# Mutating a nanobody against ribosomal protein uL1

The target is large ribosomal subunit protein uL1 from Anaeromyxobacter dehalogenans.

Target sequence: MAHVAKKYKAAAEKVDRTKRYKLDEAMSLVKQTATKKFDETVDASINLGVDPKHADQVVRGAVVLPHGMGKTVRLAVFAKGDKAKEAQEAGADIVGAEDLAEKIQGGFMDFDKLIATPDMMGVVGRLGKILGPRGLMPNPKVGTVTMDLARAVKEQKAGKVEFRVEKAGIVHVPFGKASFDPDKLKANFSAIMEVIYKAKPQTAKGVYVKNVTLSTTMGPGIKVDLAELAAQHA

Starting nanobody, numbered sequentially along the chain: QVKLEESGGGLVQAGGSLRLSCAASGRTFLIVYVGWFRQTPGKERELVAAIHWSGGETHYADSVKGRFTISRDNAKSTVYLQMNSLKPEDTAVYYCAAKLALSYKLYWGPGTQVTVSS

Structure prediction before any mutation:
Amino acid sequence: MAHVAKKYKAAAEKVDRTKRYKLDEAMSLVKQTATKKFDETVDASINLGVDPKHADQVVRGAVVLPHGMGKTVRLAVFAKGDKAKEAQEAGADIVGAEDLAEKIQGGFMDFDKLIATPDMMGVVGRLGKILGPRGLMPNPKVGTVTMDLARAVKEQKAGKVEFRVEKAGIVHVPFGKASFDPDKLKANFSAIMEVIYKAKPQTAKGVYVKNVTLSTTMGPGIKVDLAELAAQHA
Amino acid sequence: QVKLEESGGGLVQAGGSLRLSCAASGRTFLIVYVGWFRQTPGKERELVAAIHWSGGETHYADSVKGRFTISRDNAKSTVYLQMNSLKPEDTAVYYCAAKLALSYKLYWGPGTQVTVSS
């Protein structure tokens, strides 16, 4: 049986659970529900009419947010030789090879994102039990396995977000901080939705975007007006 | 839809360590975030740490940053809070809570007491 903290109950009472909010209103409201103790991340939960058990209905993508994520990204890169130098010059915080893999196996986790060159994926793959559950495994489809390290490092530092539909047909993606202006939150969210709409599988049946809910990290969910959203991406 | 149960609390001396566990059951694939909160008598619950269920992104309150580590084990549907360098100020009831996709409320566990003696 769930217990609702008094502070979070007060925040939830600001939200009409039967209402779908226009996007501008939703962005302002989500900020009002945020705790004052720290600058919470703002997330979107997007229910898609897909069956991710079928490979042709997996929705996956990445987008560089127009206004970034509002935090310093600590970026680790697996690379050797000239590519290691390229990553360092582009602004990577940690660059290594087998030595970095040993540190991670020993518990070193002082980084937020991980990029690798393809030749390093044999080493990185052995870390799957550590990196996978934390969502840190590099992937070529979202640009974190690449030879173009200068670009990849710059994109991650600029606030690139990655998403993939979960087995229930839901995409969970962060798009800013509660301290952002509502217009910045709206711009970031709209960039994500543009990629999601363009990624609609041809084999998807019925309504593609079935529901969108915004929230701060542990705050109440705020439903978004789907008709307004669909019109903006028609 | 989900049920949460905390364990691992207890009495520890200042400077010591504890590991809390939050076992989730039911429709756990709907979980977006799991957070640890703490509450002292007469005060509101405060968020201590949170972890994204699928992406692994973490968040910490400033008062625990560097001392506490949140992690998860998907195979066990369990979220952990490793608490190191404990201080008397960390004494509280610790609750885990889950935010579900498309949900408008948090689901809470019953809580576990942590007491740090000087």
């Amino acid at each position: 049986m769930a217990h609702v903290a008094k502070k979070y109950k007060a925040a939830a009472e600001k939200v009409d659970r039967t209402k779908r909010y226009k996007l501008d209103e939703a962005m302002s409201l989500v900020k009002q529900t945020a705790t004052k103790k720290f600058d919470e991340t703002v997330d979107a939960s997007i229910n898609l009419g897909v069956d991710p058990k079928h490979a042709d209905q997996v929705v996956r993508g990445a987008v560089v947010l127009p206004h970034g994520m509002g935090k310093t990204v600590r970026l680790a890169v697996f690379a050797k030789g000239d590519k290691a130098k390229e990553a360092q010059e582009a602004g990577a915080d940690i660059v290594g090879a087998e030595d970095l893999a040993e540190k991670i196996q020993g518990g070193f986790m002082d980084f937020d994102k991980l990029i690798a060159t393809p030749d390093m994926m044999g080493v990185v793959g052995r870390l799957g039990k550590i990196l996978g559950p934390r969502g840190l495994m590099p992937n070529p489809k979202v640009g974190t396995v690449t030879m173009d390290l200068a670009r990849a490092v710059k994109e991650q530092k600029a606030g690139k977000v990655e998403f993939r539909v979960e087995k229930a047909g839901i995409v969970h993606v962060p798009f800013g901080k509660a301290s952002f202006d509502p217009d910045k939150l709206k711009a970031n969210f709209s960039a994500i939705m543009e990629v999601i709409y363009k990624a609609k599988p041809q084999t998807a049946k019925g309504v593609y975007v079935k529901n969108v809910t915004l929230s701060t990290t542990m705050g109440p969910g705020i439903k978004v007006d789907l008709a307004e959203l669909a019109a903006q991406h028609a | 839809q989900v049920k949460l149960e905390e364990s691992g609390g207890g009495l520890v001396q200042a400077g010591g360590s504890l590991r809390l566990s939050c076992a989730a059951s039911g429709r756990t694939f709907l979980i977006v975030y799991v957070g640890w909160f703490r509450q002292t008598p007469g005060k509101e619950r405060e968020l201590v740490a949170a972890i994204h269920w699928s992406g692994g992104e973490t968040h910490y309150a400033d008062s625990v940053k560097g001392r506490f580590t949140i992690s998860r084990d998907n195979a066990k549907s369990t979220v952990y809070l490793q608490m190191n360098s404990l201080k008397p100020e960390d004494t509280a009831v610790y609750y885990c809570a889950a935010k579900l996709a498309l949900s408008y409320k948090l689901y809470w566990g019953p809580g576990t007491q942590v007491t740090v003696s000087s």

Every structure here, and every verdict on whether binding rises, falls or holds, is computed rather than measured.

## Mutant 1

Q: Does V32M+G35N leave the nanobody binding better or worse than the starting design?

A: Neither; predicted binding is about equal. In CDR1, V32 rests against target H172, and the longer methionine also reaches D43. N35, like the glycine before it, only grazes the target. The starting design remains the parent, the best design so far.

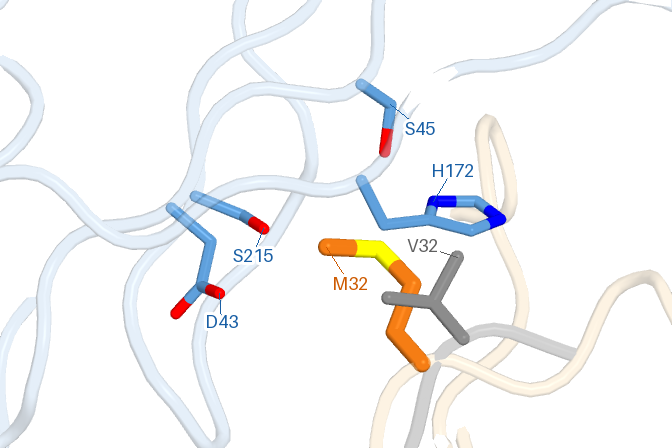
V32M, with the old side chain gray, the new one orange, and target D43, S45, H172 and S215 blue. Each close-up shows one of several predicted models, with close polar atoms joined by dashes; only those that persist from model to model count as bonds in the text.

## Mutant 2

Q: Is G56P+A101P a good or bad idea for binding?

A: A good idea; predicted affinity rises. In CDR2, G56 skims target R134, whereas proline lies against L136. In CDR3, position 101 meets target I170 as either alanine or proline. Proline restricts the backbone and may steady these loops, though neither mutation can be credited separately. Both carry forward.

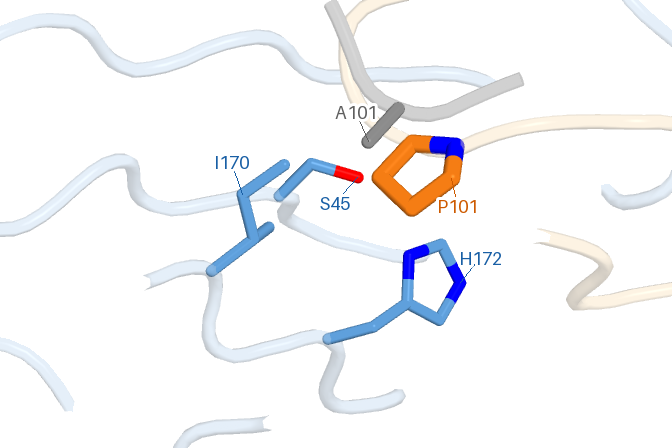
A101P beside target S45, I170 and H172.

## Mutant 3

Q: Does E57G+L102I weaken binding?

A: Yes, it is predicted to. In the parent, E57 of CDR2 hydrogen-bonds to target T41, and L102 of CDR3 nestles among target S45, N47, I170 and N211. The mutant cannot be placed reliably on the target, so its contacts offer no explanation. The parent stays.

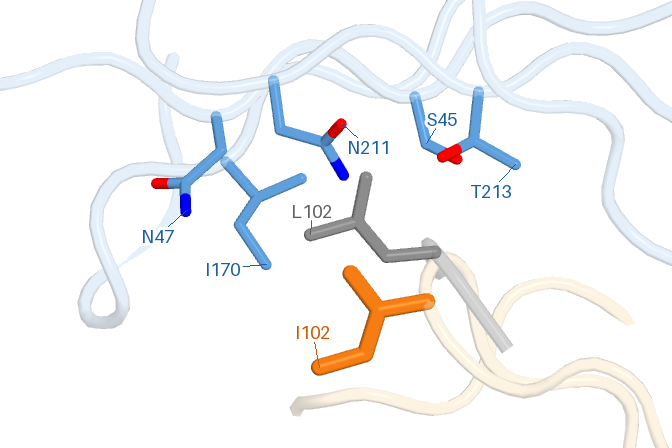
L102I among target S45, N47, I170, N211 and T213.

## Mutant 4

Q: What does F29L+L102Y do to the interaction with the target?

A: It loosens the modelled interaction. F29 in CDR1 lies against target K167 and A168, while leucine only brushes K167. Tyrosine at 102 keeps target I170 but loses S45, N47 and N211, suggesting that the ring fits poorly where leucine sat. Either mutation could be responsible, and neither is kept.

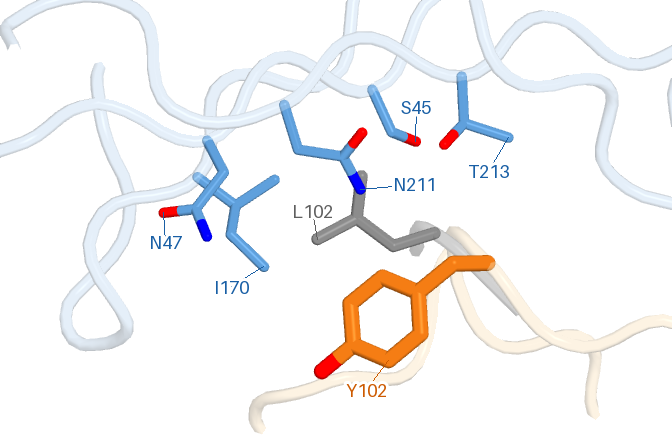
L102Y among target S45, N47, I170, N211 and T213.

## Mutant 5

Q: Would H52N+Y104Q hurt the nanobody's grip?

A: No, it is expected to improve it. In CDR3, Y104 contacts target A12 and R17. Glutamine gives up A12, keeps R17, reaches K223 and hydrogen-bonds to the backbone of G221 through both its side chain and its own backbone. Binder Y33 also gains a hydrogen bond to target T41. Position 52 in CDR2 makes no lasting contact either way, but could matter indirectly. Both mutations join the parent.

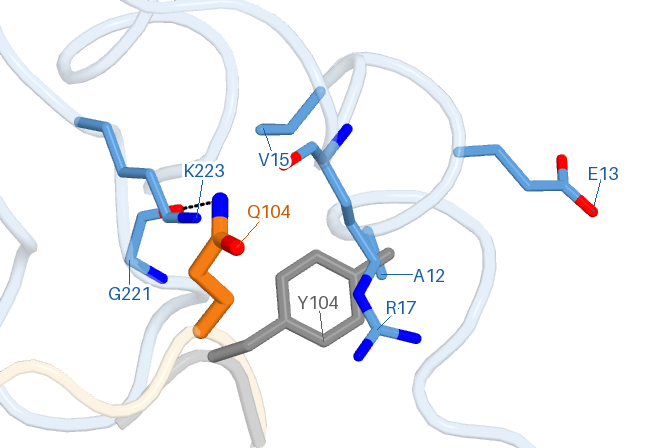
Y104Q near target A12, R17, G221 and K223.

## Mutant 6

Q: Is binding diminished in S103G+Q104E?

A: Yes, predicted binding is diminished. In CDR3, S103 only skirts the target, while glycine makes backbone hydrogen bonds to target Y8 and G221. Glutamate, however, loses the hold Q104 had on target G221 and K223, and the nanobody shifts position. A likely factor is that a carboxylate cannot donate a hydrogen bond as an amide can. The parent stands.

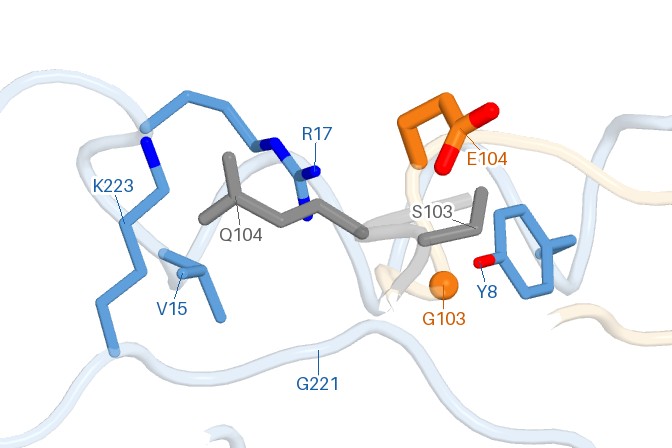
S103G+Q104E near target Y8, R17, G221 and K223.

## Mutant 7

Q: Does L30V+P56Y bind better or worse than the parent?

A: Far worse, by prediction. Valine loses the light touch of CDR1's L30 on target E166, A168 and I170. P56 only grazes target R134 in this parent, whereas tyrosine hydrogen-bonds to the backbones of P133 and R134. Binder Y33 loses its bond to target T41, but these mixed changes do not explain so large a drop. Both mutations are discarded.

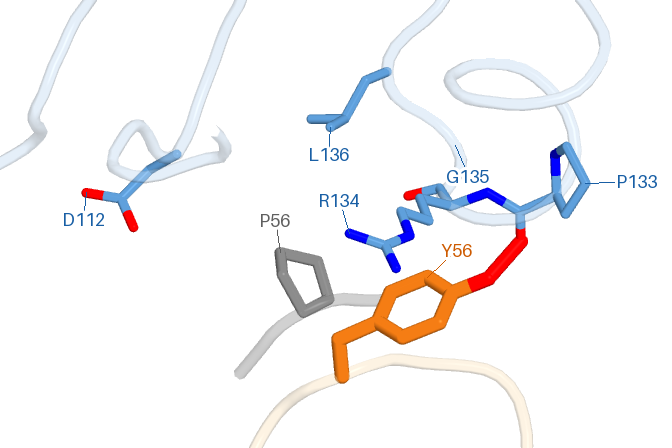
P56Y beside target P133, R134, G135 and L136.

## Mutant 8

Q: F29W+Q104D: good or bad for binding?

A: Bad; computed binding drops. Tryptophan at 29 meets target K167 just as phenylalanine does. Aspartate at 104 forms a salt bridge with target R17 but loses G221 and K223, so the charge pair may not make up for the shorter reach. The parent is unchanged.

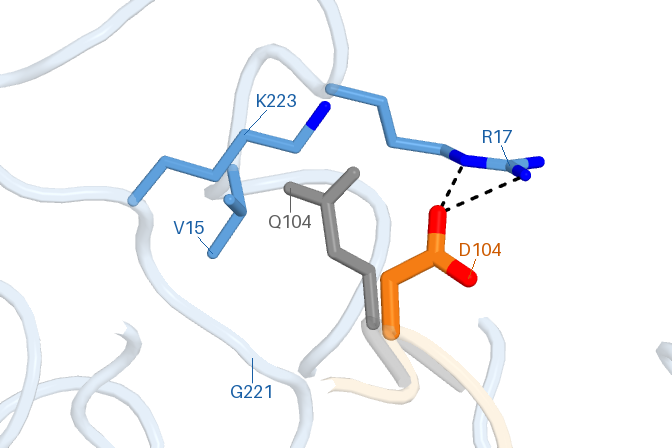
Q104D near target V15, R17, G221 and K223.

## Mutant 9

Q: Does Y33W+S54G weaken binding?

A: Yes, and the predicted loss is large. Y33 in CDR1 hydrogen-bonds to target T41 and D43 and lies against D43 and T217. Tryptophan keeps the D43 bond and T217 contact and reaches M218, but loses the T41 bond and the packing against D43. Position 54 in CDR2 has no stable contact before or after. The bulkier ring is a plausible culprit, though glycine could also loosen CDR2. Neither is retained.

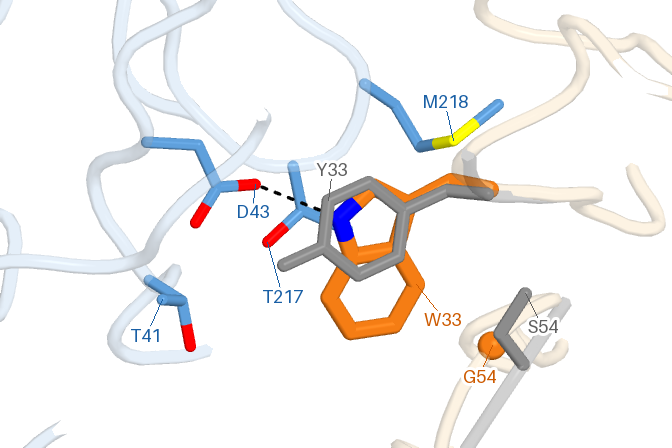
Y33W+S54G with target T41, D43, T217 and M218.

## Mutant 10

Q: How does L102N+Q104D affect the interaction?

A: It is predicted to loosen it. Asparagine trades leucine's packing for hydrogen bonds to target R17, N211 and T213. Aspartate again pairs with target R17 while losing G221 and K223. The nanobody shifts, and its framework E46 loses a salt bridge to target K37. The new polar contacts appear not to repay these losses, and the parent stays.

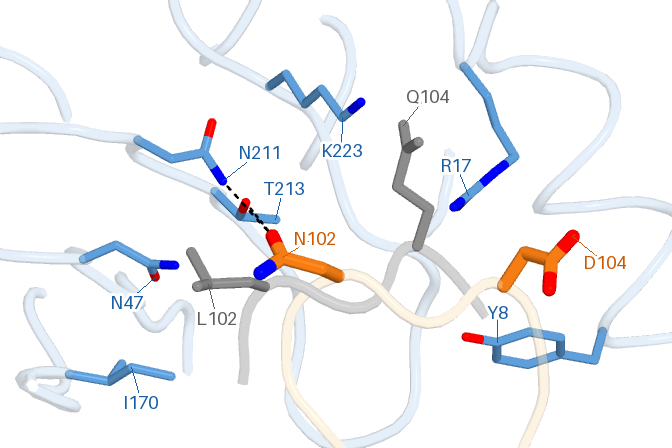
L102N+Q104D with target R17, N47, I170, N211 and T213.

## Mutant 11

Q: Would F29L+P101D hurt the grip on the target?

A: Yes, it would greatly weaken predicted binding. In the parent, F29 touches target K167, and P101 sits against target I170 and H172. No dependable bound structure emerges for the mutant. Putting a charge beside hydrophobic I170 while removing proline's rigidity may be costly, but that is conjecture. Both mutations are dropped.

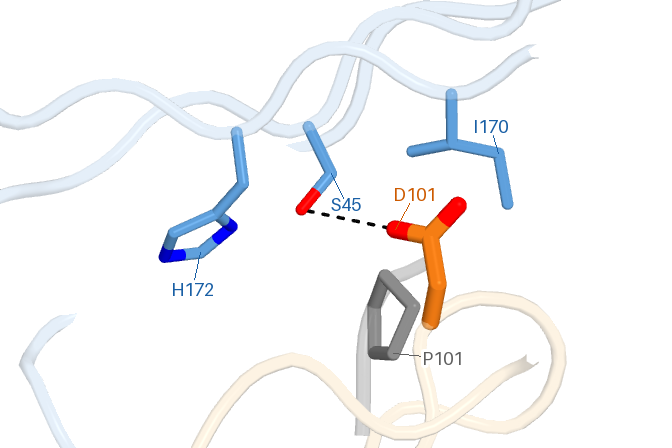
P101D beside target S45, I170 and H172.

## Mutant 12

Q: Is binding diminished with L30Y+E57Q?

A: Yes, modelled binding is sharply diminished. Tyrosine at 30 settles against target A168, which leucine only brushed, while neutral glutamine loses E57's salt bridge to target K71. Binder Q104 also loses its backbone bond to target G221 and its contact with K223, hinting at a disturbance beyond the mutated sites. The parent remains.

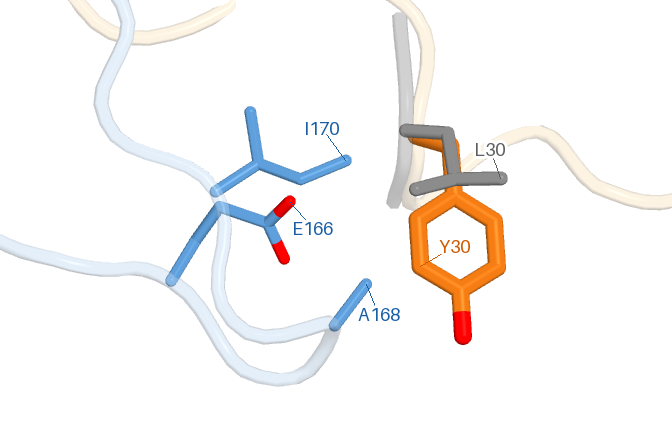
L30Y beside target E166, A168 and I170.

## Mutant 13

Q: Does G55S+Q104Y leave binding better or worse than in the parent?

A: Better, by prediction. The restored tyrosine gives up target K223 and the side-chain bond to G221, but covers A12, V15 and R17, hydrogen-bonds to A12's backbone and keeps the backbone bond with G221. In CDR2, G55 had no stable contact, whereas serine grazes target R134. Nearby, binder P56 regains target L136, and binder E57 bonds to target T41. Since swaps in both directions at 104 accompany gains, the partner mutations may matter, though neither is tested alone. This mutant becomes the parent.

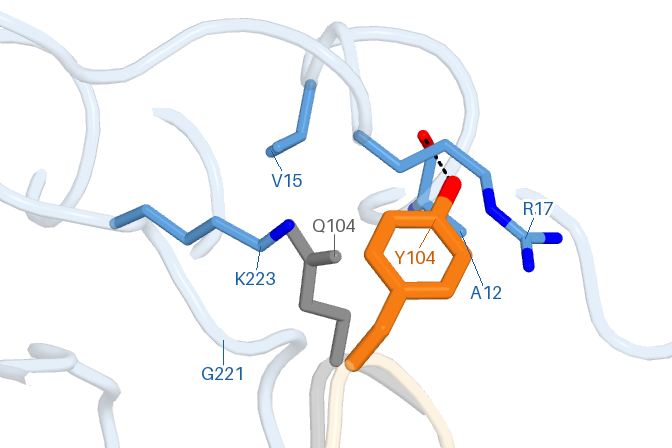
Q104Y near target A12, V15, R17, G221 and K223.

## Mutant 14

Q: What does R27L+K99I do to the interaction?

A: It severely loosens the predicted interaction. R27 in CDR1 has no lasting contact, but K99 in CDR3 hydrogen-bonds to target S215 and the backbones of T216, T217 and G219, and leans on M218. Isoleucine's side chain can make none of those bonds. That is the likely cause, although the mutant's placement is too uncertain to confirm it. The parent is kept.

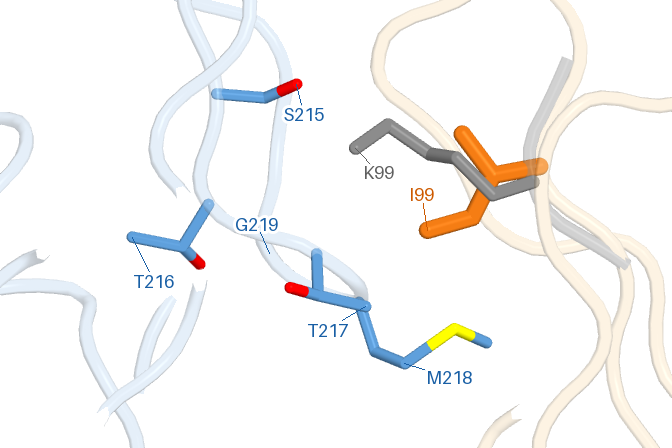
K99I laid onto the parent's pose, with target S215 through G219.

## Mutant 15

Q: Would H59D+Y104D hurt the nanobody's hold?

A: Yes, binding is expected to be much weaker. Position 59 in CDR2 still meets target F38, but now sets a negative charge against that ring. Aspartate at 104 gains the salt bridge to target R17 while losing A12, V15 and G221. Binder Y33 and A50 also lose contact with target M218. Neither mutation carries forward.

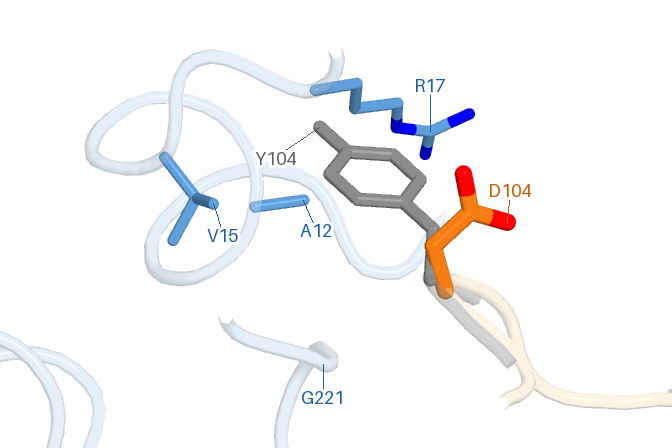
Y104D near target A12, V15, R17 and G221.

## What the target favors

The best design is mutant 13, which differs from the start by H52N+G55S+G56P+A101P. It is predicted to bind far better than the start, with moderate confidence in its modelled interface.

Final sequence: QVKLEESGGGLVQAGGSLRLSCAASGRTFLIVYVGWFRQTPGKERELVAAINWSSPETHYADSVKGRFTISRDNAKSTVYLQMNSLKPEDTAVYYCAAKLPLSYKLYWGPGTQVTVSS

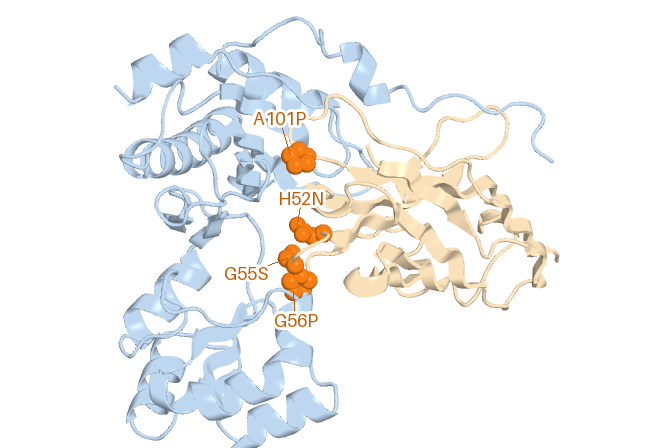
The final complex, with the target pale blue, the nanobody pale orange and side chains that differ from the start as orange spheres.

The predictions favor a binder that surrounds the target's T217–G221 loop. Binder K99 donates hydrogen bonds to its backbone, while binder F37, L47 and L106 supply hydrophobic surface for target M218. They also favor tyrosine at 33 against target D43, leucine at 102 against target N47 and I170, and prolines at 56 and 101, introduced as a pair. At 104 they favor tyrosine or glutamine, neutral side chains that reach beyond target R17 while the backbone bonds to G221.

They disfavor acidic residues at 104, even with a salt bridge, as well as mutants that put aspartate at 59 or 101, put tyrosine at 30 or 56, or replace Y33, E57, K99 or L102. Because every mutation comes with a partner, each single-position preference remains an inference.